Mutating a Nanobody Against Melon Ethylene Receptor 1

The target is the response regulatory domain of ethylene receptor 1 from Cucumis melo var. cantalupensis.

Target sequence: KVLVMDDNGVSRSVTKGLLVHLGCEVTTAGSIEEFLRVVSQEHKVVFMDICTPGVDGYELAIRIREKFAKCHERPFMVVLTGNSDKVTKESCLRAGMDGLILKPVSIDKMRSVLSELI

Starting nanobody (both chains are numbered sequentially): QVQLVESGGGLVQAGASLRLSCAASGSTFKFGFEIFGWYRQAPGKQRELVAAISSTGTPPNYADSVKGRFTISRDRAKNMVYLQMNSLKPEDTAVYYCNFREWTERFIRESWGQGTQVTVSS

Predicted starting complex, target first:
Amino acid sequence: KVLVMDDNGVSRSVTKGLLVHLGCEVTTAGSIEEFLRVVSQEHKVVFMDICTPGVDGYELAIRIREKFAKCHERPFMVVLTGNSDKVTKESCLRAGMDGLILKPVSIDKMRSVLSELI
Amino acid sequence: QVQLVESGGGLVQAGASLRLSCAASGSTFKFGFEIFGWYRQAPGKQRELVAAISSTGTPPNYADSVKGRFTISRDRAKNMVYLQMNSLKPEDTAVYYCNFREWTERFIRESWGQGTQVTVSS
Repeated sequence: KVLVMDDNGVSRSVTKGLLVHLGCEVTTAGSIEEFLRVVSQEHKVVFMDICTPGVDGYELAIRIREKFAKCHERPFMVVLTGNSDKVTKESCLRAGMDGLILKPVSIDKMRSVLSELI
Repeated sequence: QVQLVESGGGLVQAGASLRLSCAASGSTFKFGFEIFGWYRQAPGKQRELVAAISSTGTPPNYADSVKGRFTISRDRAKNMVYLQMNSLKPEDTAVYYCNFREWTERFIRESWGQGTQVTVSS
């Protein structure tokens, strides 16, 4: 079970489609409020788009780690980003992300991430 | 996989200083992107970030409650990370944990130490 957080409806649908094709049960969220309502320990991986205006994916990652701080398991957090420069990699470290996919997303990139995490 | 061992905890009086050490081993630092953190957990509370220092030269990050009193530093040659804690208060009482995160090729790996107790008496 995976969760896709992306407030861009087209991007969200593309990401969902790739994951469904790979055999995942996919839940989506279009807003931080919706995301925090639905995220649970049942989600093995969360894919987050940190470049979306009005959404701070790094702050969201911090909140997820706080929400699951006492839990035995928490979802792995993978950022979807247009940039993998040094600044982005540093932000991922500080936020406690688990991985990164450079956009545009592809089935091969998704398969690779899922095989490492699942 | 990185192994972390904390030391330097103890019982001290309010206003005192204490220096925590974290010895890291087992990492190659292959990709040059890593961060060390000190976290603490007081009884009945959630674990919270205290200070973090990265390999990129970015200034260290501190929790508001410790700014100006605590300093994180790193000795790369010895693979040591330190937390200098000055002007200690009873509310700083907690188990302090060393944390390490590093990029591998595509993923970030995270390791925790087992913790060291710091107790600050009034």

Every structure and binding outcome here comes from computation, with no experiment behind it.

Round 1. Does mutating the binder's phenylalanine 107 to isoleucine and isoleucine 108 to arginine loosen its hold? Prediction: yes, greatly. In the binder's CDR3 loop, Phe107 rests against the target's helical Val113, Glu116 and Leu117. Ile108 nestles among target Cys92, Leu93, Met97 and Asp98, hydrogen-bonding backbone to backbone with Asp98. The variant cannot be placed reliably; arginine's charge may suit that largely nonpolar site poorly. The starting sequence remains the working design.

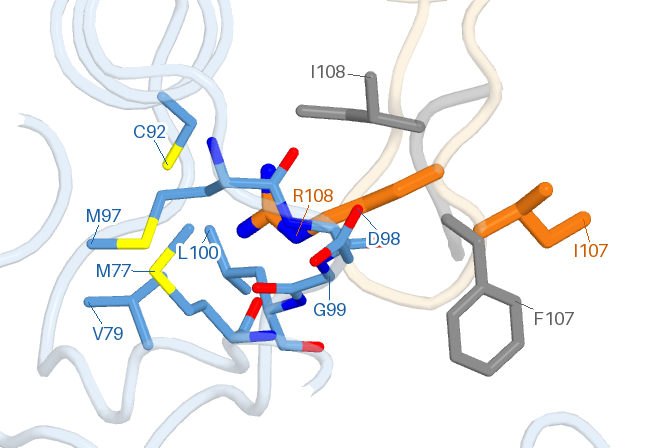
Phenylalanine 107 to isoleucine and isoleucine 108 to arginine, overlaid on the earlier pose near target Cys92, Met97 and Asp98, with old side chains gray, new ones orange and target residues blue. Throughout, dashed lines are the polar contacts of just the one model drawn; the text counts only contacts that most of the models share.

Round 2. Do phenylalanine 107 to tyrosine and glutamate 110 to tyrosine damage binding? Prediction: they do; it suffers badly. Binder Glu110, also in CDR3, forms a salt bridge with target Arg65 that neutral tyrosine cannot reproduce, while position 107 gains a hydroxyl near nonpolar residues. No dependable pose emerges, and either mutation could be responsible.

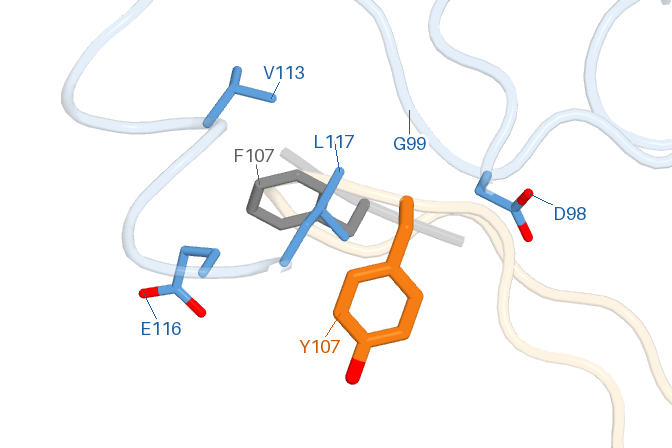
Phenylalanine 107 to tyrosine, overlaid on the earlier pose near target Val113, Glu116 and Leu117.

Round 3. True or false: arginine 101 to proline with arginine 106 to lysine binds less tightly than the working design? Prediction: true, far less tightly. In CDR3, Arg101 touches target Leu93 and Gly96 and hydrogen-bonds to Leu93's backbone, which proline cannot do. Arg106 hydrogen-bonds to target Ser112 and pairs with Glu116; lysine keeps the charge with less reach. The variant's placement is uncertain.

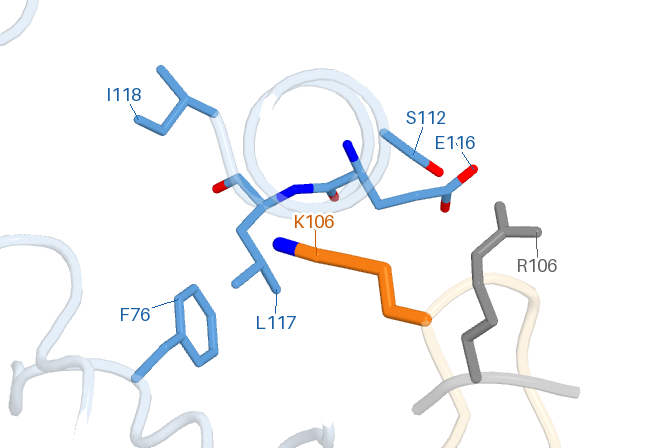
Arginine 106 to lysine, overlaid on the earlier pose near target Ser112 and Glu116.

Round 4. What do arginine 101 to glycine and phenylalanine 107 to tyrosine do to binding strength? Prediction: it falls sharply. Binder Arg101 lies near the target's similarly charged Arg65, so removing it might seem helpful. But glycine also gives up the side chain's packing and hydrogen bonding. With no trustworthy pose, tyrosine's share is unknown.

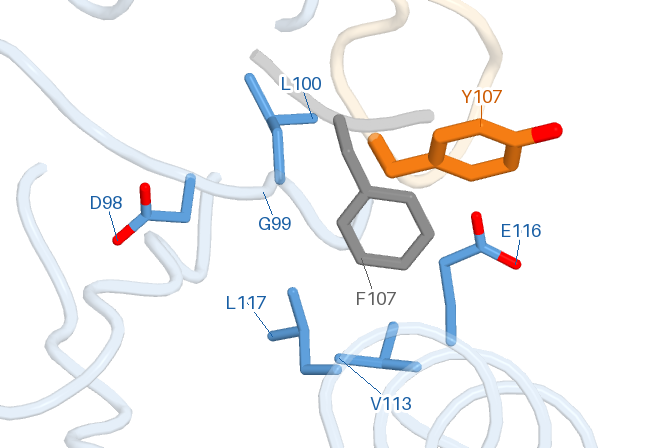
Phenylalanine 107 to tyrosine, with target Val113, Glu116 and Leu117.

Round 5. Do phenylalanine 33 to valine and threonine 56 to histidine reduce the hold? Prediction: yes, clearly. Phe33 in CDR1 leans on the target's helical Lys86 and Lys89, and Thr56 in CDR2 hydrogen-bonds to Glu90. The variant has no settled position. Valine may be too short to reach the lysines, and histidine may fit poorly where a small hydroxyl serves.

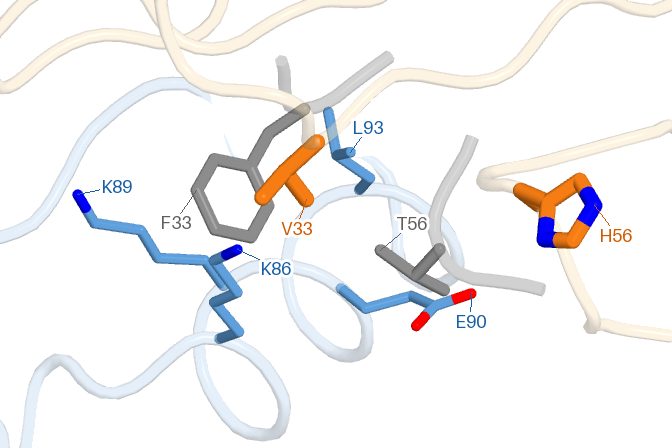
Phenylalanine 33 to valine and threonine 56 to histidine, with target Lys86, Lys89 and Glu90.

Round 6. Is binding harmed by arginine 101 to leucine and phenylalanine 107 to methionine? Prediction: it is, severely. Leucine's side chain cannot hydrogen-bond to target Leu93's backbone, and methionine replaces the flat ring beside Val113 and Leu117 with a flexible chain. No reliable complex results, suggesting that hydrophobicity alone is insufficient at one or both positions.

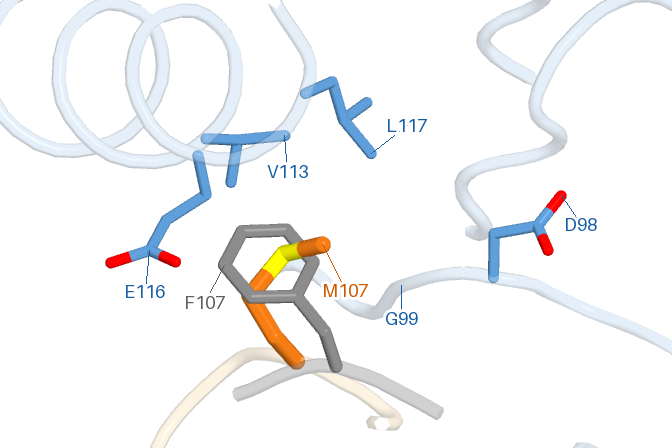
Phenylalanine 107 to methionine, with target Val113, Glu116 and Leu117.

Round 7. True or false: phenylalanine 107 to leucine with glutamate 110 to leucine binds less tightly? Prediction: true, by a wide margin. The binder loses both its ring against the target helix and its charged partner for target Arg65. Without a credible pose, the two losses cannot be weighed separately.

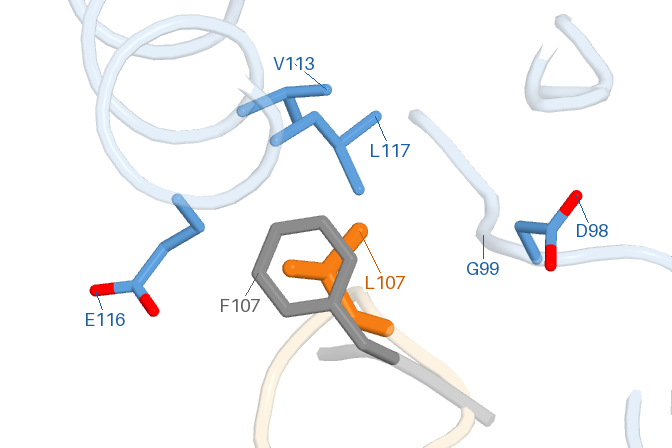
Leucine replacing phenylalanine 107, with target Val113, Glu116 and Leu117.

Round 8. How do glutamate 102 to valine and arginine 106 to tryptophan affect binding strength? Prediction: it clearly increases. Either residue at CDR3 position 102 only grazes target Leu93. Trp106 gives up arginine's bonds to Ser112 and Glu116, instead lying against the target's strand residues Leu100 and Leu102 and forming a backbone hydrogen bond with Leu100. Covering these leucines plausibly explains the gain, though valine may contribute. Both mutations enter the working design.

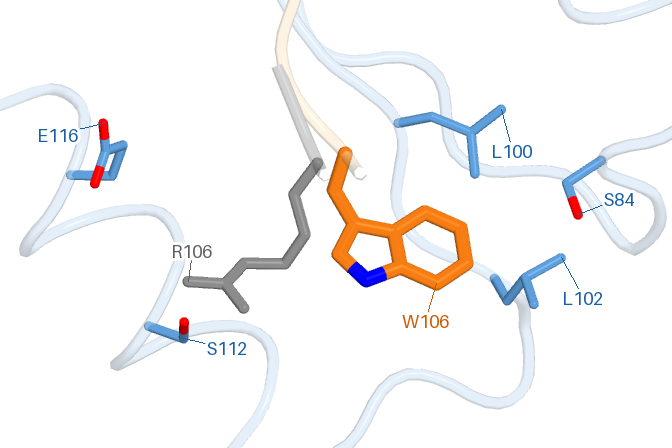
Arginine 106 to tryptophan, with target Leu100, Leu102, Ser112 and Glu116.

Round 9. Do proline 59 to glutamate and arginine 101 to glutamine weaken the hold? Prediction: yes, greatly. Pro59 in CDR2 just brushes target Arg94, while Arg101 now hydrogen-bonds to the backbones of both Leu93 and Arg94. The variant's position is unresolved. Glutamine may be too short to replace arginine, and losing proline may loosen CDR2.

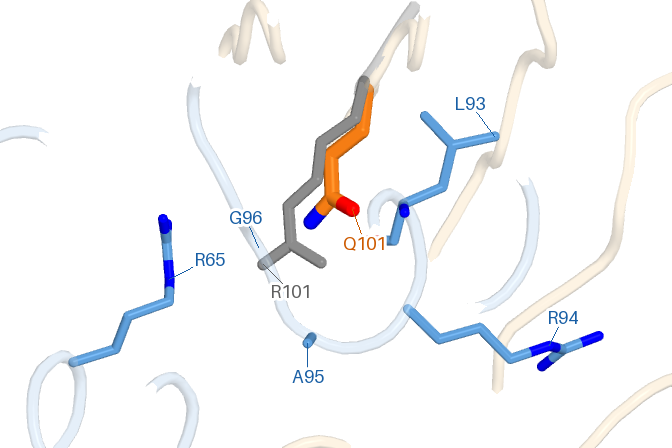
Arginine 101 to glutamine, overlaid on the earlier pose near target Arg65, Leu93 and Arg94.

Round 10. Do phenylalanine 33 to leucine and isoleucine 35 to glycine damage binding? Prediction: they do, heavily. Ile35 in CDR1 sits against target Leu93 and Arg94, where glycine probably leaves a gap. Leucine also offers Lys86 and Lys89 less surface than phenylalanine does. No convincing pose is found.

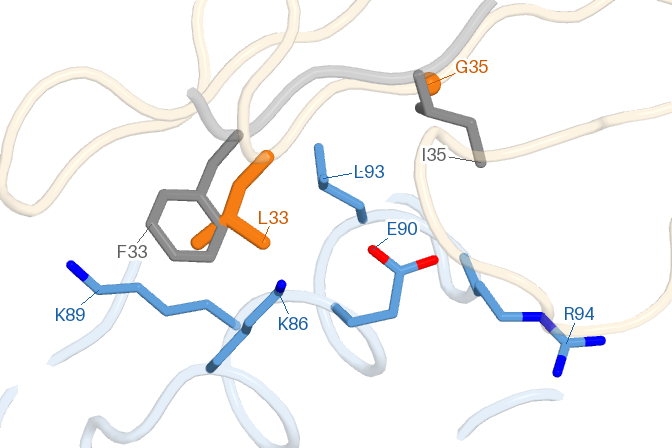
Phenylalanine 33 to leucine and isoleucine 35 to glycine, with target Lys86, Lys89, Leu93 and Arg94.

Round 11. True or false: proline 60 to threonine with tryptophan 103 to arginine binds less tightly? Prediction: true, much less. Pro60 in CDR2 makes no lasting target contact. Trp103 in CDR3, however, fits among target Lys89, Cys92, Leu93, Gly99 and Leu100 and hydrogen-bonds to Lys89's backbone. The variant lacks a dependable pose, and putting charge into this mostly nonpolar site is the likelier cause.

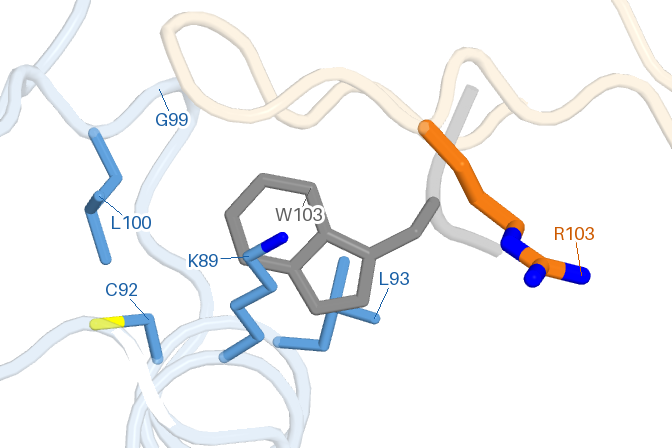
Tryptophan 103 to arginine, with target Lys89, Cys92, Leu93 and Leu100.

Round 12. What do phenylalanine 33 to methionine and isoleucine 35 to leucine do to binding strength? Prediction: it clearly rises. Met33 keeps the contacts with target Lys86 and Lys89 and adds Glu90 and Leu93, perhaps because its long, flexible chain follows the helix. Leu35 retains Leu93 and Arg94, and binder Thr58 gains a hydrogen bond to Glu90. Credit belongs to the pair, and both join the working design.

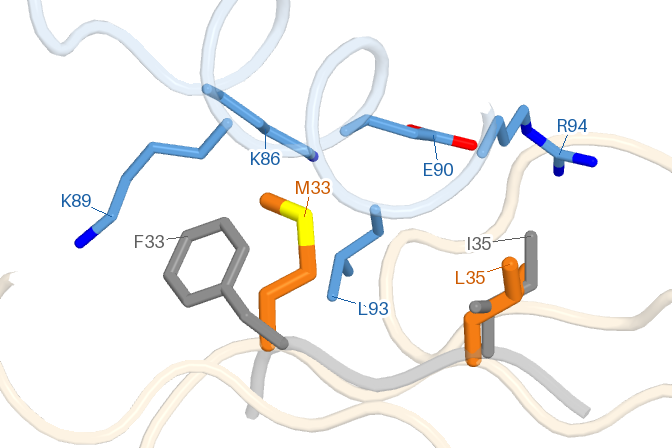
Phenylalanine 33 to methionine and isoleucine 35 to leucine, with target Lys86, Lys89, Glu90, Leu93 and Arg94.

Round 13. Do tryptophan 103 to arginine and isoleucine 108 to alanine reduce the hold? Prediction: yes, drastically. Both original side chains touch target Cys92 and Leu93. Adding charge and removing bulk probably spoils this shared nonpolar patch, although the variant cannot be positioned well enough to tell.

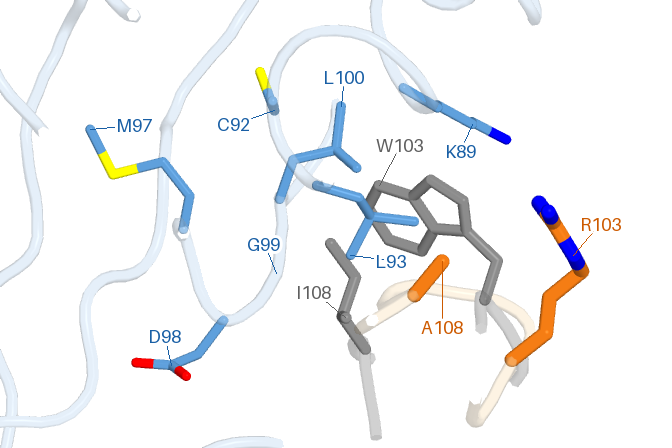
Tryptophan 103 to arginine and isoleucine 108 to alanine, with target Cys92, Leu93, Met97 and Leu100.

Round 14. Is binding harmed by tryptophan 103 to phenylalanine and phenylalanine 107 to tyrosine? Prediction: it is, badly. Phe103 still meets target Lys89, Leu93 and Leu100 but loses Cys92 and, lacking a ring NH, the bond to Lys89's backbone. Tyr107 leaves the helix and merely skims Asp98 and Gly99. Binder Trp106 shifts from Leu100 toward target Lys109, Val113 and Glu116. These rings apparently are not interchangeable.

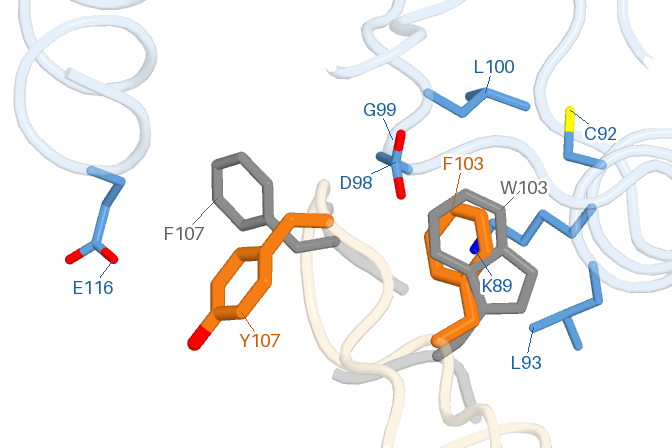
Tryptophan 103 to phenylalanine and phenylalanine 107 to tyrosine, with target Lys89, Leu93, Asp98 and Leu100.

Round 15. True or false: leucine 35 to proline with arginine 101 to glutamine binds less tightly? Prediction: true, far less. Both original residues engage target Leu93 and Arg94. No secure pose emerges; proline may distort the binder's backbone, and glutamine may again fall short of arginine's hydrogen bonds.

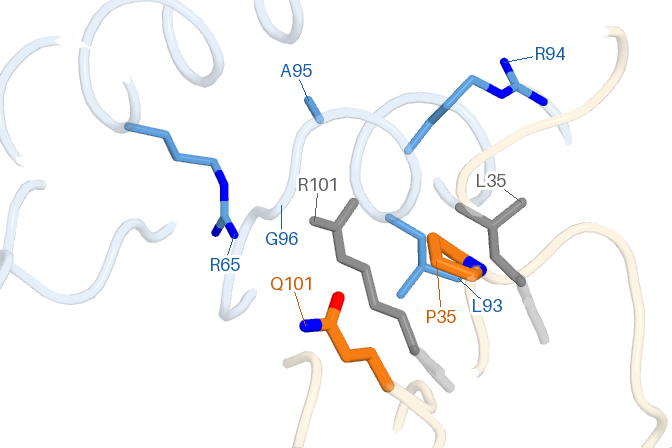
Leucine 35 to proline and arginine 101 to glutamine, with target Leu93, Arg94 and Gly96.

Round 16. How do leucine 35 to valine and proline 59 to valine affect binding strength? Prediction: it drops steeply. Val35 may be too short to meet target Leu93 and Arg94. Pro59 hardly reaches Arg94 but could be shaping CDR2. With the pose uncertain, the contacts cannot settle the cause.

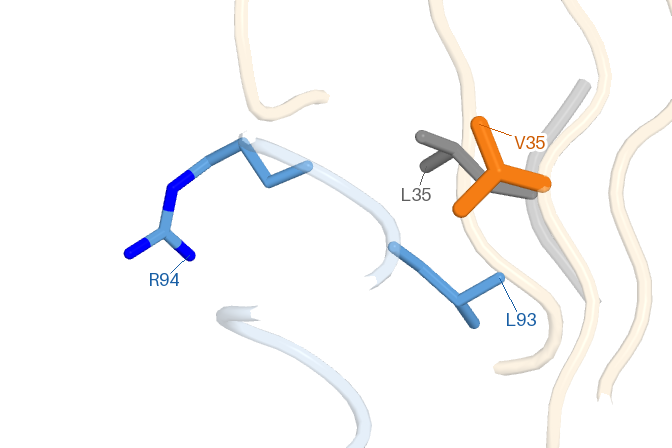
Leucine 35 to valine, with target Leu93 and Arg94.

Round 17. Do glutamate 34 to glutamine and isoleucine 108 to serine loosen the hold? Prediction: yes, greatly. CDR1 position 34 only grazes target Leu93 either way. Ser108 keeps the backbone bond with Asp98 and adds a bond to Met97's backbone, but loses isoleucine's packing. Binder Asn61 gains a bond to target Arg94, while Trp103 picks up Met97 and Gly99 and loses its Lys89 bond. New polar contacts apparently cannot repay the lost nonpolar fit.

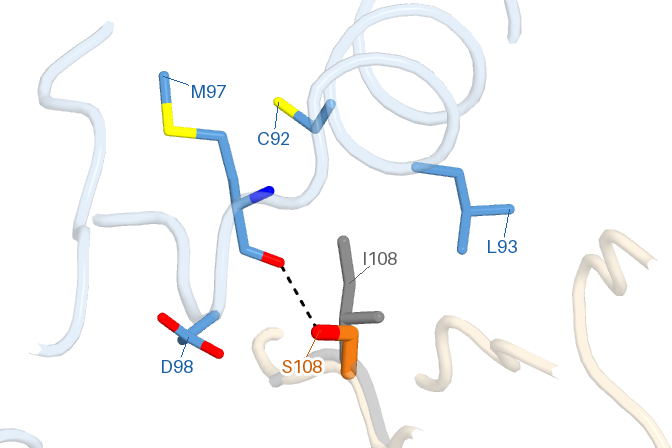
Isoleucine 108 to serine, with target Cys92, Leu93, Met97 and Asp98.

Round 18. Do serine 54 to tyrosine and phenylalanine 107 to asparagine damage binding? Prediction: they do, clearly. In CDR2, Tyr54 rests against target Glu90 without serine's hydrogen bond, and Thr56 loses its packing there. Asn107 bonds to Asp98's backbone and still touches Glu116, but abandons Val113 and Leu117. A new salt bridge from binder Glu110 to target Arg74 seems insufficient compensation.

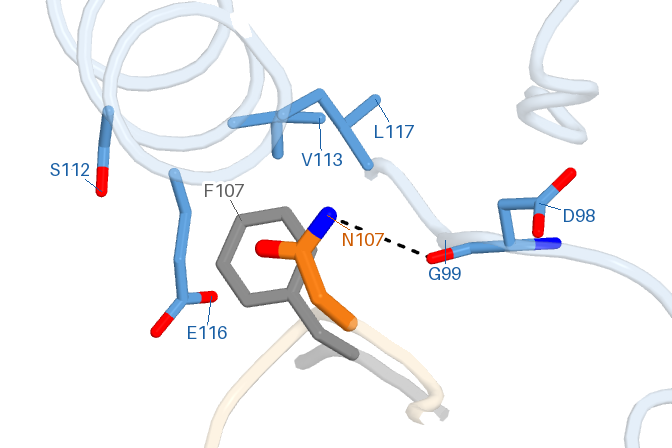
Phenylalanine 107 to asparagine, with target Asp98, Val113, Glu116 and Leu117.

The best design is that of round 12, carrying Met33, Leu35, Val102 and Trp106. It is predicted to bind far better than the start, with moderate confidence in its interface.

Final sequence: QVQLVESGGGLVQAGASLRLSCAASGSTFKFGMELFGWYRQAPGKQRELVAAISSTGTPPNYADSVKGRFTISRDRAKNMVYLQMNSLKPEDTAVYYCNFRVWTEWFIRESWGQGTQVTVSS

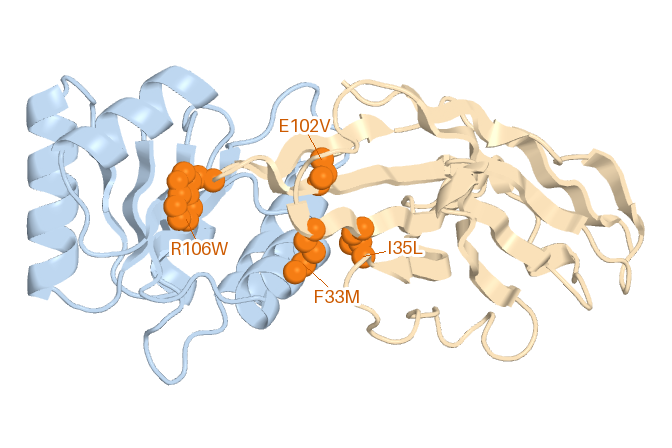
The final complex, with the target pale blue, the binder pale orange and side chains differing from the start as orange spheres.

So what does this target want? The predictions favor nonpolar coverage around its Cys92 and Leu93, supplied by binder Trp103 and Ile108, with flexible Met33 and Leu35 along the same helix. They favor aromatic rings further on: Trp106 against target Leu100 and Leu102, and Phe107 against Val113 and Leu117. Polar contacts complete the site, with binder Arg101 reaching the backbones of Leu93 and Arg94, the small hydroxyls of Ser54, Thr56 and Thr58 meeting Glu90, and Glu110 pairing with Arg65.

The predictions disfavor charged or smaller residues at binder positions 103 and 108, shortening position 35, and every tested replacement of Arg101 or Phe107. Because all mutations come in pairs, each single-position preference remains an inference.